Biochemist: The surface this antibody Fv covers on Saccharomyces cerevisiae LST7 takes in a strand, the loop leading into it, and another loop that runs into a helix.

The target sequence is: MSSTVISLAHFCDKHGPRIISVTQSAEKGTLGEELLVPDYPTESYCESCLLQFPEESTRSMRCFIEDVPFITTQYSSIRYQLLNSIIKRAFSEETMIYDNMPFIFFDDLRGLNLVIGFKLYDENARGNERRYCFILTVDSRSHDDSMKMLSEHWNFIIGGFDKMIAYIKNIHKSEFLGKNKTVENNLETLNNNAFIGSYLRANKSKFGRNLVSLTDDKFLFVRIHKWNSFLLHTVMNENKLP

The starting design is: VH: QITLKESGPTLVKPTQTLTLTCTFSGFSLSTSGVAVSWIRQPPGKALEWLASIYWDDNKYNNPSLKSRLTVTKDTSKNQVVLTMTNMDPVDTATYYCARLEDYTYFDSWGQGTLVTVSS VL: DIQMTQSPSSLSTSVGDRVTITCRASQGISSYLAWYQQKPGKAPKLLIYEASSLESGVASRFSGSGSGTDFTFTISSLQPEDVATYFCQQFYSYPRTFGQGTKLEIK

A model of the two together, with the target as the first chain:
Amino acid sequence: MSSTVISLAHFCDKHGPRIISVTQSAEKGTLGEELLVPDYPTESYCESCLLQFPEESTRSMRCFIEDVPFITTQYSSIRYQLLNSIIKRAFSEETMIYDNMPFIFFDDLRGLNLVIGFKLYDENARGNERRYCFILTVDSRSHDDSMKMLSEHWNFIIGGFDKMIAYIKNIHKSEFLGKNKTVENNLETLNNNAFIGSYLRANKSKFGRNLVSLTDDKFLFVRIHKWNSFLLHTVMNENKLP
Amino acid sequence: QITLKESGPTLVKPTQTLTLTCTFSGFSLSTSGVAVSWIRQPPGKALEWLASIYWDDNKYNNPSLKSRLTVTKDTSKNQVVLTMTNMDPVDTATYYCARLEDYTYFDSWGQGTLVTVSS
Amino acid sequence: DIQMTQSPSSLSTSVGDRVTITCRASQGISSYLAWYQQKPGKAPKLLIYEASSLESGVASRFSGSGSGTDFTFTISSLQPEDVATYFCQQFYSYPRTFGQGTKLEIK
């Protein structure tokens, strides 16, 4: 069981801090089956909280890198309380700037956590924005050991999160600009700007939207899973550092 | 090296059940987003997707044929089995199995097996 | 079900010529389209994925473009070994569906 995990979390308008996905590894040479069948937390995830894979019969994904299984799920039954505590701390942190500035925190309860926050525009969201973060969690018994691992992998981890965040922001911007241009062009032929404005407000749903909807990339979480698995595997590579 | 090979009868009588086995190597159905799929092609005609079975035993059948199709897998043997009931001469086709990765397209195909349905 | 319509159904042209085949989806499929080559008596071979990305080992004379509903497949300079039938296929949703094919011949 790996002591290091990567989480994606957001601040839900309805639910507050929620984990969208957690990526974990299992023992080399196993299938990691114990990680694939978590008891999901209670019942109603809103749309914005959802982990969504294509062909969504399950909300989990498994891959293998050098016979090590990496598994991404909506939540970790093994670490559920820990990760919930971590995201509550992360989203309450005064110094978190949702503009790719990393910060870290450590305590005996939560271990060492490297956090990078980002925002996406969403007119359905409170304040027209949704707040997200990627979190690397090192659940180690020793602050010194955790800081050593983090310092030796700092540039790699930060660069990895920055690349995924840049990807998400770029495809979100493309989807947002394309959708708004089409709506604006179609509606301008109605010749009633006051009516059109009232109509748009009346017809807009206040449903939370997940990242797949915000980016129009049905494979987004497949990409996140494979990228996070690669990052974790690299950090865990015994030829370089734990 | 990824390979897939179809095996089963080449001649089937109307109303009989066709059973085809896809044996593959070079990949595993334990990896997410990987499926083995069955596609057929009547002589001189377009390809028609029949069924897909994924790593987690999730299954999709072509709605036009779904009551006739059963797809199963044996991950330890690297095999996927298609069963198609109530065969008719219009079902005469070359049957392929193919790999699908990351929930996407068919990146590796078997050589195909011609199945003729006639009395 | 998403219907895929290819044009033309057959094409006869000369070595060195530029070949263009189109594929239209009955609804928007983003970029989730693949192109296959099928030579007589052989299984299909993937050439292009995600509308425009060239599969590893495929010659650079093949290309694809488009998004939404309208897609184009191009051979920049036809070679004798390119005699085949070409199919588009959407992977936006199930059922996966294919175009009816374009048979390419050399004059």

How do they meet?

Structural biologist: All structures and binding outcomes here are computed, and none has been measured. Numbering is sequential along each chain; binder residues carry VH or VL, and unlabelled residues are the target's. VH Ser32 pairs with the strand backbone at Arg62. VH Tyr103, VH Thr104, VL Tyr32 and VL Phe91 gather around Phe219, while salt bridges reach Glu55, Arg223 and Lys226.

Biochemist: Take VH A35R+D56S+N58S. VH Ala35 has no lasting target contact, VH Asp56 hydrogen-bonds to Ser57, and VH Asn58 grazes it. Is this tolerated without loss of affinity?

Structural biologist: No, predicted affinity falls sharply, so the start remains the working design. The variant cannot be placed reliably, leaving no contacts to interpret. Arginine may be too bulky for the alanine's space, but no replacement is tested separately.

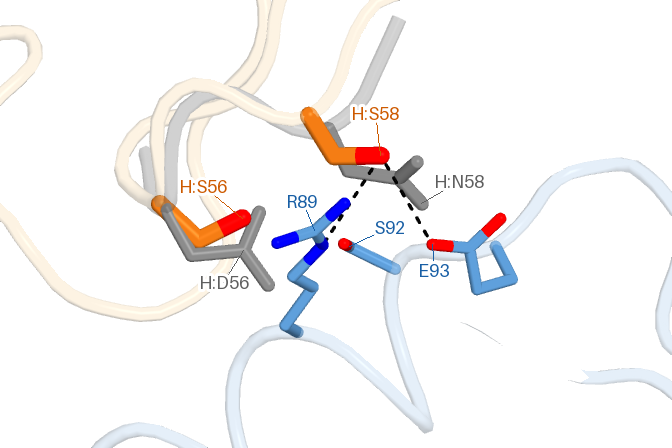
VH N58S+D56S near target Arg89, Ser92 and Glu93, with the earlier binder overlaid on the variant's pose, old side chains gray, new ones orange and target residues blue. Each close-up shows one of several predicted models, with close polar atoms joined by dashes; the discussion ignores those that don't recur across predictions.

Biochemist: VH Ser30 rests against Phe64 and bonds through its backbone to Arg62, while VL Ser30 has no consistent partner. How would you describe the impact of VH S30R + VL S30N?

Structural biologist: Positive in the prediction, and both enter the working design. VH Arg30 keeps the serine's contacts and also lies against Leu31. VL Asn30 hydrogen-bonds to the backbone and side chain of Asp216. Longer side chains probably reach surface that serine cannot, though either replacement could account for the gain.

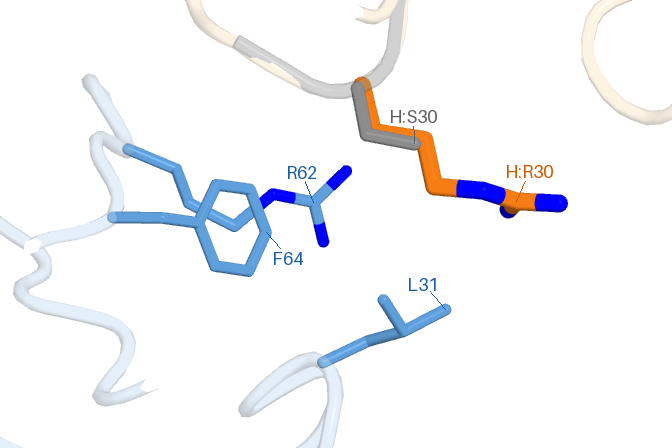
VH S30R with target Leu31, Arg62 and Phe64.

Biochemist: Consider VH T31E+Y103N + VL N30K+E50Q+F91P. VH Thr31 touches Cys63, and VH Tyr103 spans Pro54, Glu55, Phe219 and Val222. VL Asn30 bonds to Asp216, VL Glu50 pairs with Arg223, and VL Phe91 meets Phe219. In what direction, if any, does binding move?

Structural biologist: Steeply downward, as modelled, so the working design stands. No trustworthy pose emerges. Removing aromatic rings around Phe219 and neutralizing the partner of Arg223 are plausible causes, but their effects cannot be separated from the rest.

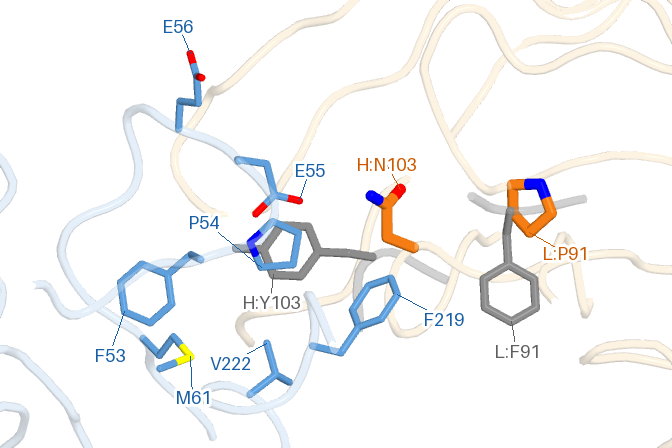
VH Y103N + VL F91P with target residues including Pro54, Glu55, Phe219 and Val222.

Biochemist: VH Trp55 skims Thr58 and Ser60, and VH Thr104 and VL Phe91 flank Phe219. The VL Tyr92 backbone bonds to Lys218, and VL Tyr94 leans on Glu55. Would switching to VH W55R+T104W + VL F91W+Y92H+Y94H improve our hit?

Structural biologist: No, it is a large predicted setback and is dropped. The binding arrangement is too uncertain to read. Two new tryptophans might crowd Phe219, although the other replacements could matter as much.

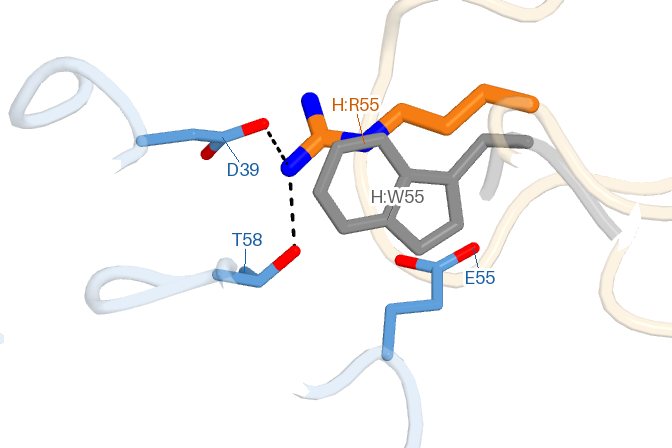
VH W55R near target Asp39, Glu55 and Thr58, with the earlier binder overlaid on the variant's pose.

Biochemist: In VH N58K+K59T+E101Q+S108Y + VL E55Q, the outgoing VH Asn58 brushes Glu55 and Glu56, and VH Glu101 brushes Lys226. The others make no sustained contact. Would this raise or lower binding?

Structural biologist: It is expected to raise it slightly, and all five carry forward. VH Lys58 hydrogen-bonds to the backbones of Glu55 and Glu56, while the other new residues have no regular target partner. A long, positive side chain plausibly suits this acidic loop, but the credit belongs to the set.

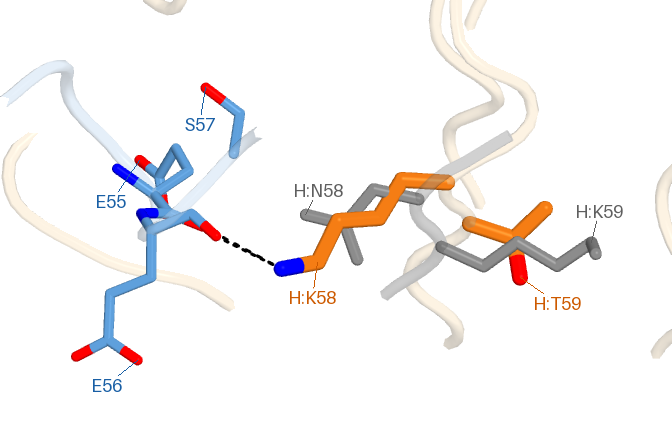
VH N58K+K59T with target Glu55, Glu56 and Ser57.

Biochemist: VH Thr104 sits against Phe219. How does the VH T104Q variant compare with the working design in affinity?

Structural biologist: It edges ahead in the prediction and is kept. VH Gln104 still meets Phe219, while VH Ser32 loses packing against Arg62, and VH Asp102 against Val222 and Lys226. These contacts do not explain the gain.

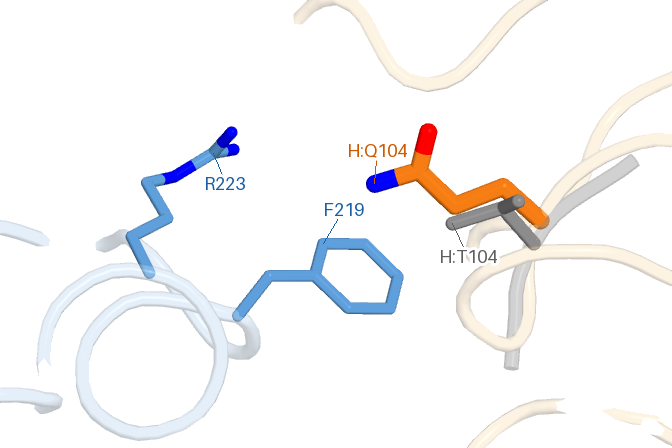
VH T104Q with target Phe219 and Arg223.

Biochemist: VL Tyr94 lies against Glu55. Is VL Y94W tolerated without loss of affinity?

Structural biologist: Yes, with computed affinity about unchanged, so it is not adopted. VL Trp94 and VH Tyr54 hydrogen-bond to Glu55, and VH Lys58 to Ser57 and Thr58. However, VH Trp55 loses its packing with Leu36, VH Tyr103 with Phe219, and VL Asn30 gives up its bond to the Asp216 side chain. Gains and losses may cancel.

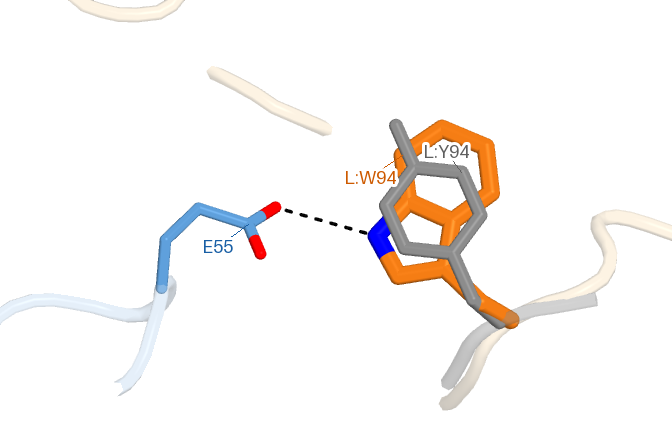
VL Y94W with target Glu55.

Biochemist: VH Asp56 now only grazes Thr58. How would you describe the impact of VH D56L?

Structural biologist: Negligible, by prediction, and the working design stays. VH Leu56 is just as marginal. VH Tyr54, VH Lys58 and VH Tyr60 settle against Glu56, the last giving up packing with Glu55. This position seems too peripheral for its charge alone to matter much.

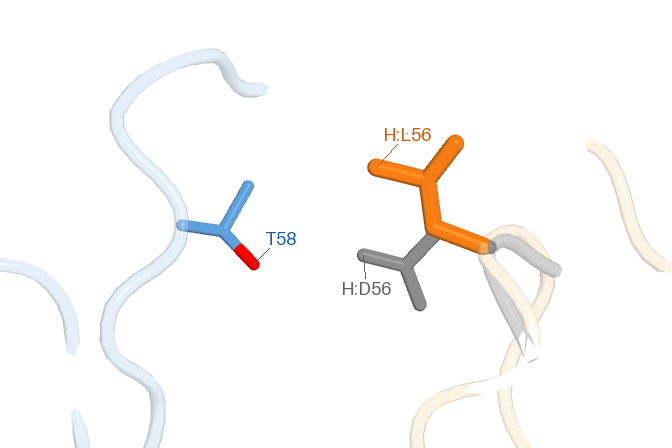
VH D56L with target Thr58.

Biochemist: VH Tyr60 rests on Glu55 and hydrogen-bonds to its backbone. Which way, if any, does VH Y60R move binding?

Structural biologist: Modelled binding stays put, as does the working design. VH Arg60 forms a salt bridge with Glu55, and VH Asp102 regains packing with Lys226. That may be offset by lost packing of VH Trp55 with Leu36 and VL Tyr94 with Glu55, and the lost bond from VL Asn30 to the Asp216 side chain.

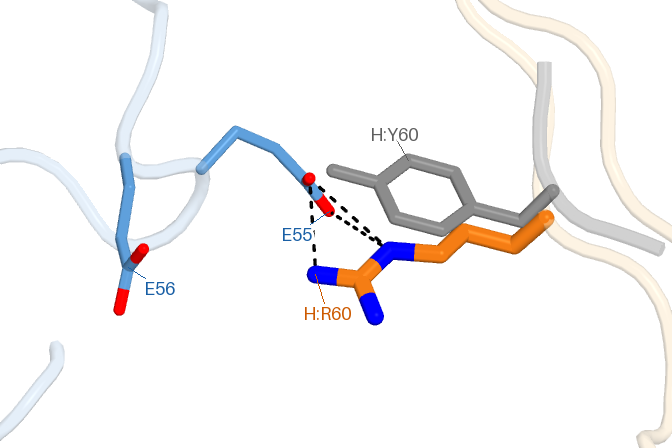
VH Y60R with target Glu55 and Glu56.

Biochemist: With VH Asp56 still skimming Thr58 and VH Tyr60 on Glu55, would swapping to VH D56E+Y60R improve our hit?

Structural biologist: No, it is predicted to be a lateral change and is set aside. VH Glu56 hardly reaches Thr58. VH Arg60 pairs with Glu55, but VL Arg96 loses its salt bridge there and VL Tyr94 its packing. The glutamate appears simply to trade partners.

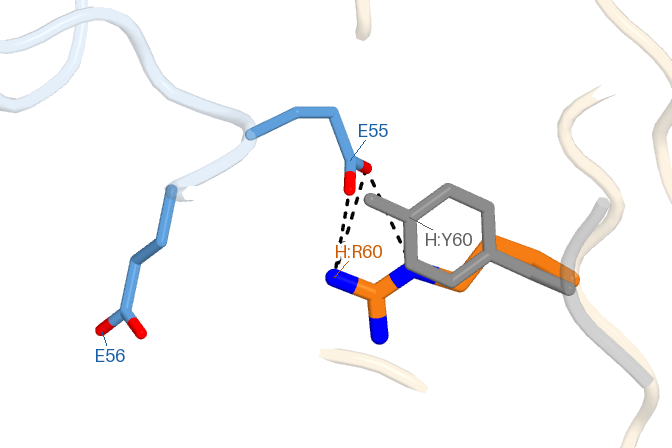
VH Y60R in the double variant, with target Glu55 and Glu56.

Biochemist: From those same contacts, with VL Tyr94 also against Glu55, would VH D56E+Y60R + VL Y94W raise or lower binding?

Structural biologist: Raise it slightly, the prediction says, and all three join the working design. VH Arg60 again takes over the Glu55 salt bridge from VL Arg96. VL Trp94 only brushes Glu55, and VH Glu56 has no persistent contact. VH Tyr54 now both bonds to and rests against Glu55, and VH Ser32 regains packing with Arg62. Neither the tryptophan nor the VH pair helps separately, so together they may seat their neighbors better around Glu55.

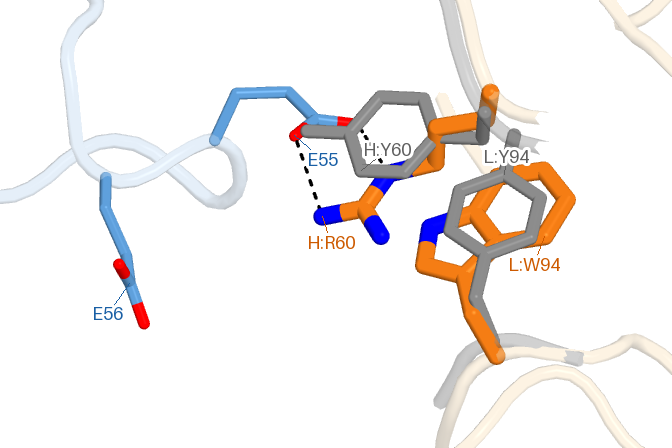
VH Y60R + VL Y94W with target Glu55 and Glu56.

Biochemist: VH Arg30 now pairs with Asp67, besides contacting Arg62 and Phe64. VL Tyr32 lies against Lys218 and Phe219, hydrogen-bonding to Asp217 and the backbones of Asp216 and Lys218. How does VH R30M + VL Y32Q compare with the working design?

Structural biologist: It falls short in predicted affinity and is not kept. VH Met30 retains Arg62 and Phe64 and touches Leu31, but lacks the salt bridge. VL Gln32 keeps only Asp217 and Phe219. VL Tyr92 exchanges Lys218 packing for a bond to Asp216, and VH Lys58 gains a salt bridge with Asp39. I suspect glutamine cannot match tyrosine's combination of ring and hydroxyl, though this variant does not isolate it.

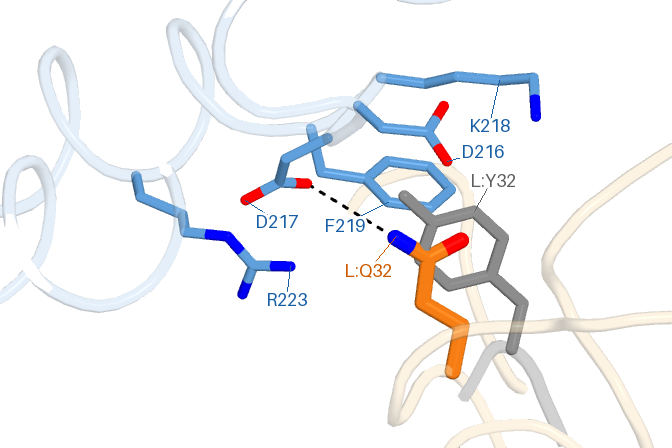
VL Y32Q with target Asp216, Asp217, Lys218, Phe219 and Arg223.

Biochemist: Given those VH Arg30 contacts with Arg62, Phe64 and Asp67, is VH R30L tolerated?

Structural biologist: Yes, expected affinity is about the same, and the arginine stays. VH Leu30 keeps the backbone bond to Arg62 and sits against Gly32 and Phe64. VH Ser32 and VH Glu56 gain polar contacts with Arg62, and the latter meets Leu36, while VH Thr31, VH Tyr54 and VL Tyr32 lose some contact. The Asp67 salt bridge thus looks dispensable, which points toward VL Y32Q as the cause of the previous loss.

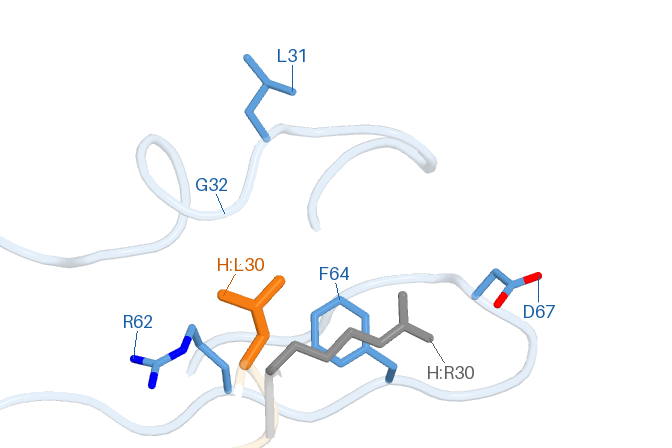
VH R30L with target Leu31, Gly32, Arg62, Phe64 and Asp67.

Biochemist: VH Gln104 touches Phe219. How would you describe the impact of reverting it with VH Q104T?

Structural biologist: Negligible, as computed, so glutamine remains. VH Thr104 also meets Phe219, and VL Trp94 gains a hydrogen bond to Glu55. Glutamine's earlier advantage may be marginal or depend on its surroundings.

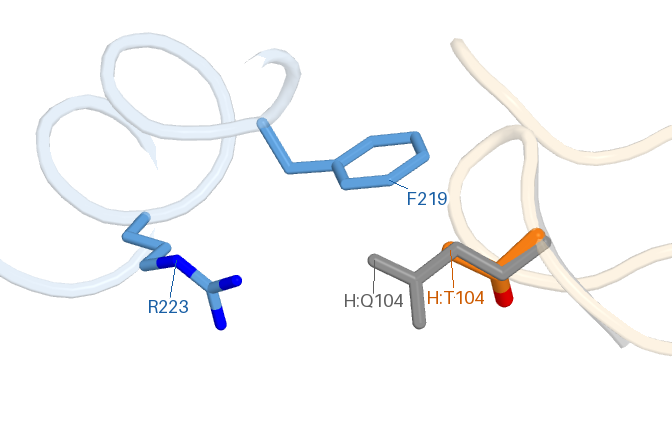
VH Q104T with target Phe219 and Arg223.

Biochemist: Which design comes out best overall?

Structural biologist: The one carrying VH S30R+D56E+N58K+K59T+Y60R+E101Q+T104Q+S108Y + VL S30N+E55Q+Y94W. It is predicted to bind far better than the start, with a confidently modelled interface.

Its sequence is: VH: QITLKESGPTLVKPTQTLTLTCTFSGFSLRTSGVAVSWIRQPPGKALEWLASIYWEDKTRNNPSLKSRLTVTKDTSKNQVVLTMTNMDPVDTATYYCARLQDYQYFDYWGQGTLVTVSS VL: DIQMTQSPSSLSTSVGDRVTITCRASQGINSYLAWYQQKPGKAPKLLIYEASSLQSGVASRFSGSGSGTDFTFTISSLQPEDVATYFCQQFYSWPRTFGQGTKLEIK

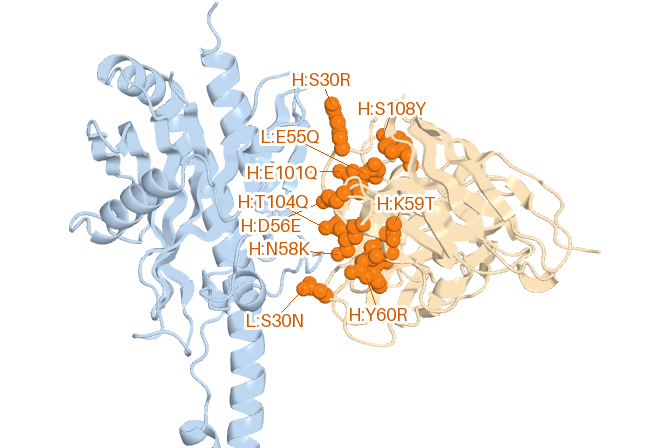
The final complex, with the target pale blue, the binder pale orange and side chains that differ from the start as orange spheres.

Biochemist: What does this target want from a binder?

Structural biologist: The predictions favor aromatic rings around Phe219, from VH Tyr103, VL Phe91 and VL Tyr32, with glutamine or threonine at VH 104. VL Tyr32 and VL Asn30 supply hydrogen bonds to the adjoining loop, and acidic VL Glu50 and VH Asp102 match Arg223 and Lys226 on the helix. Along the strand, the favored design keeps VH Ser32 paired with Arg62 and has a sizeable side chain at VH 30 against Phe64, where arginine or leucine serves. Glu55 takes a positive partner and a hydrogen bond, from VH Arg60 and VH Tyr54, though that modest gain appears only with combined replacements. VH 56 is permissive. The predictions disfavor trading away VL Tyr32, sweeping changes that strip or enlarge the side chains around Phe219, and the set that puts arginine at VH 35.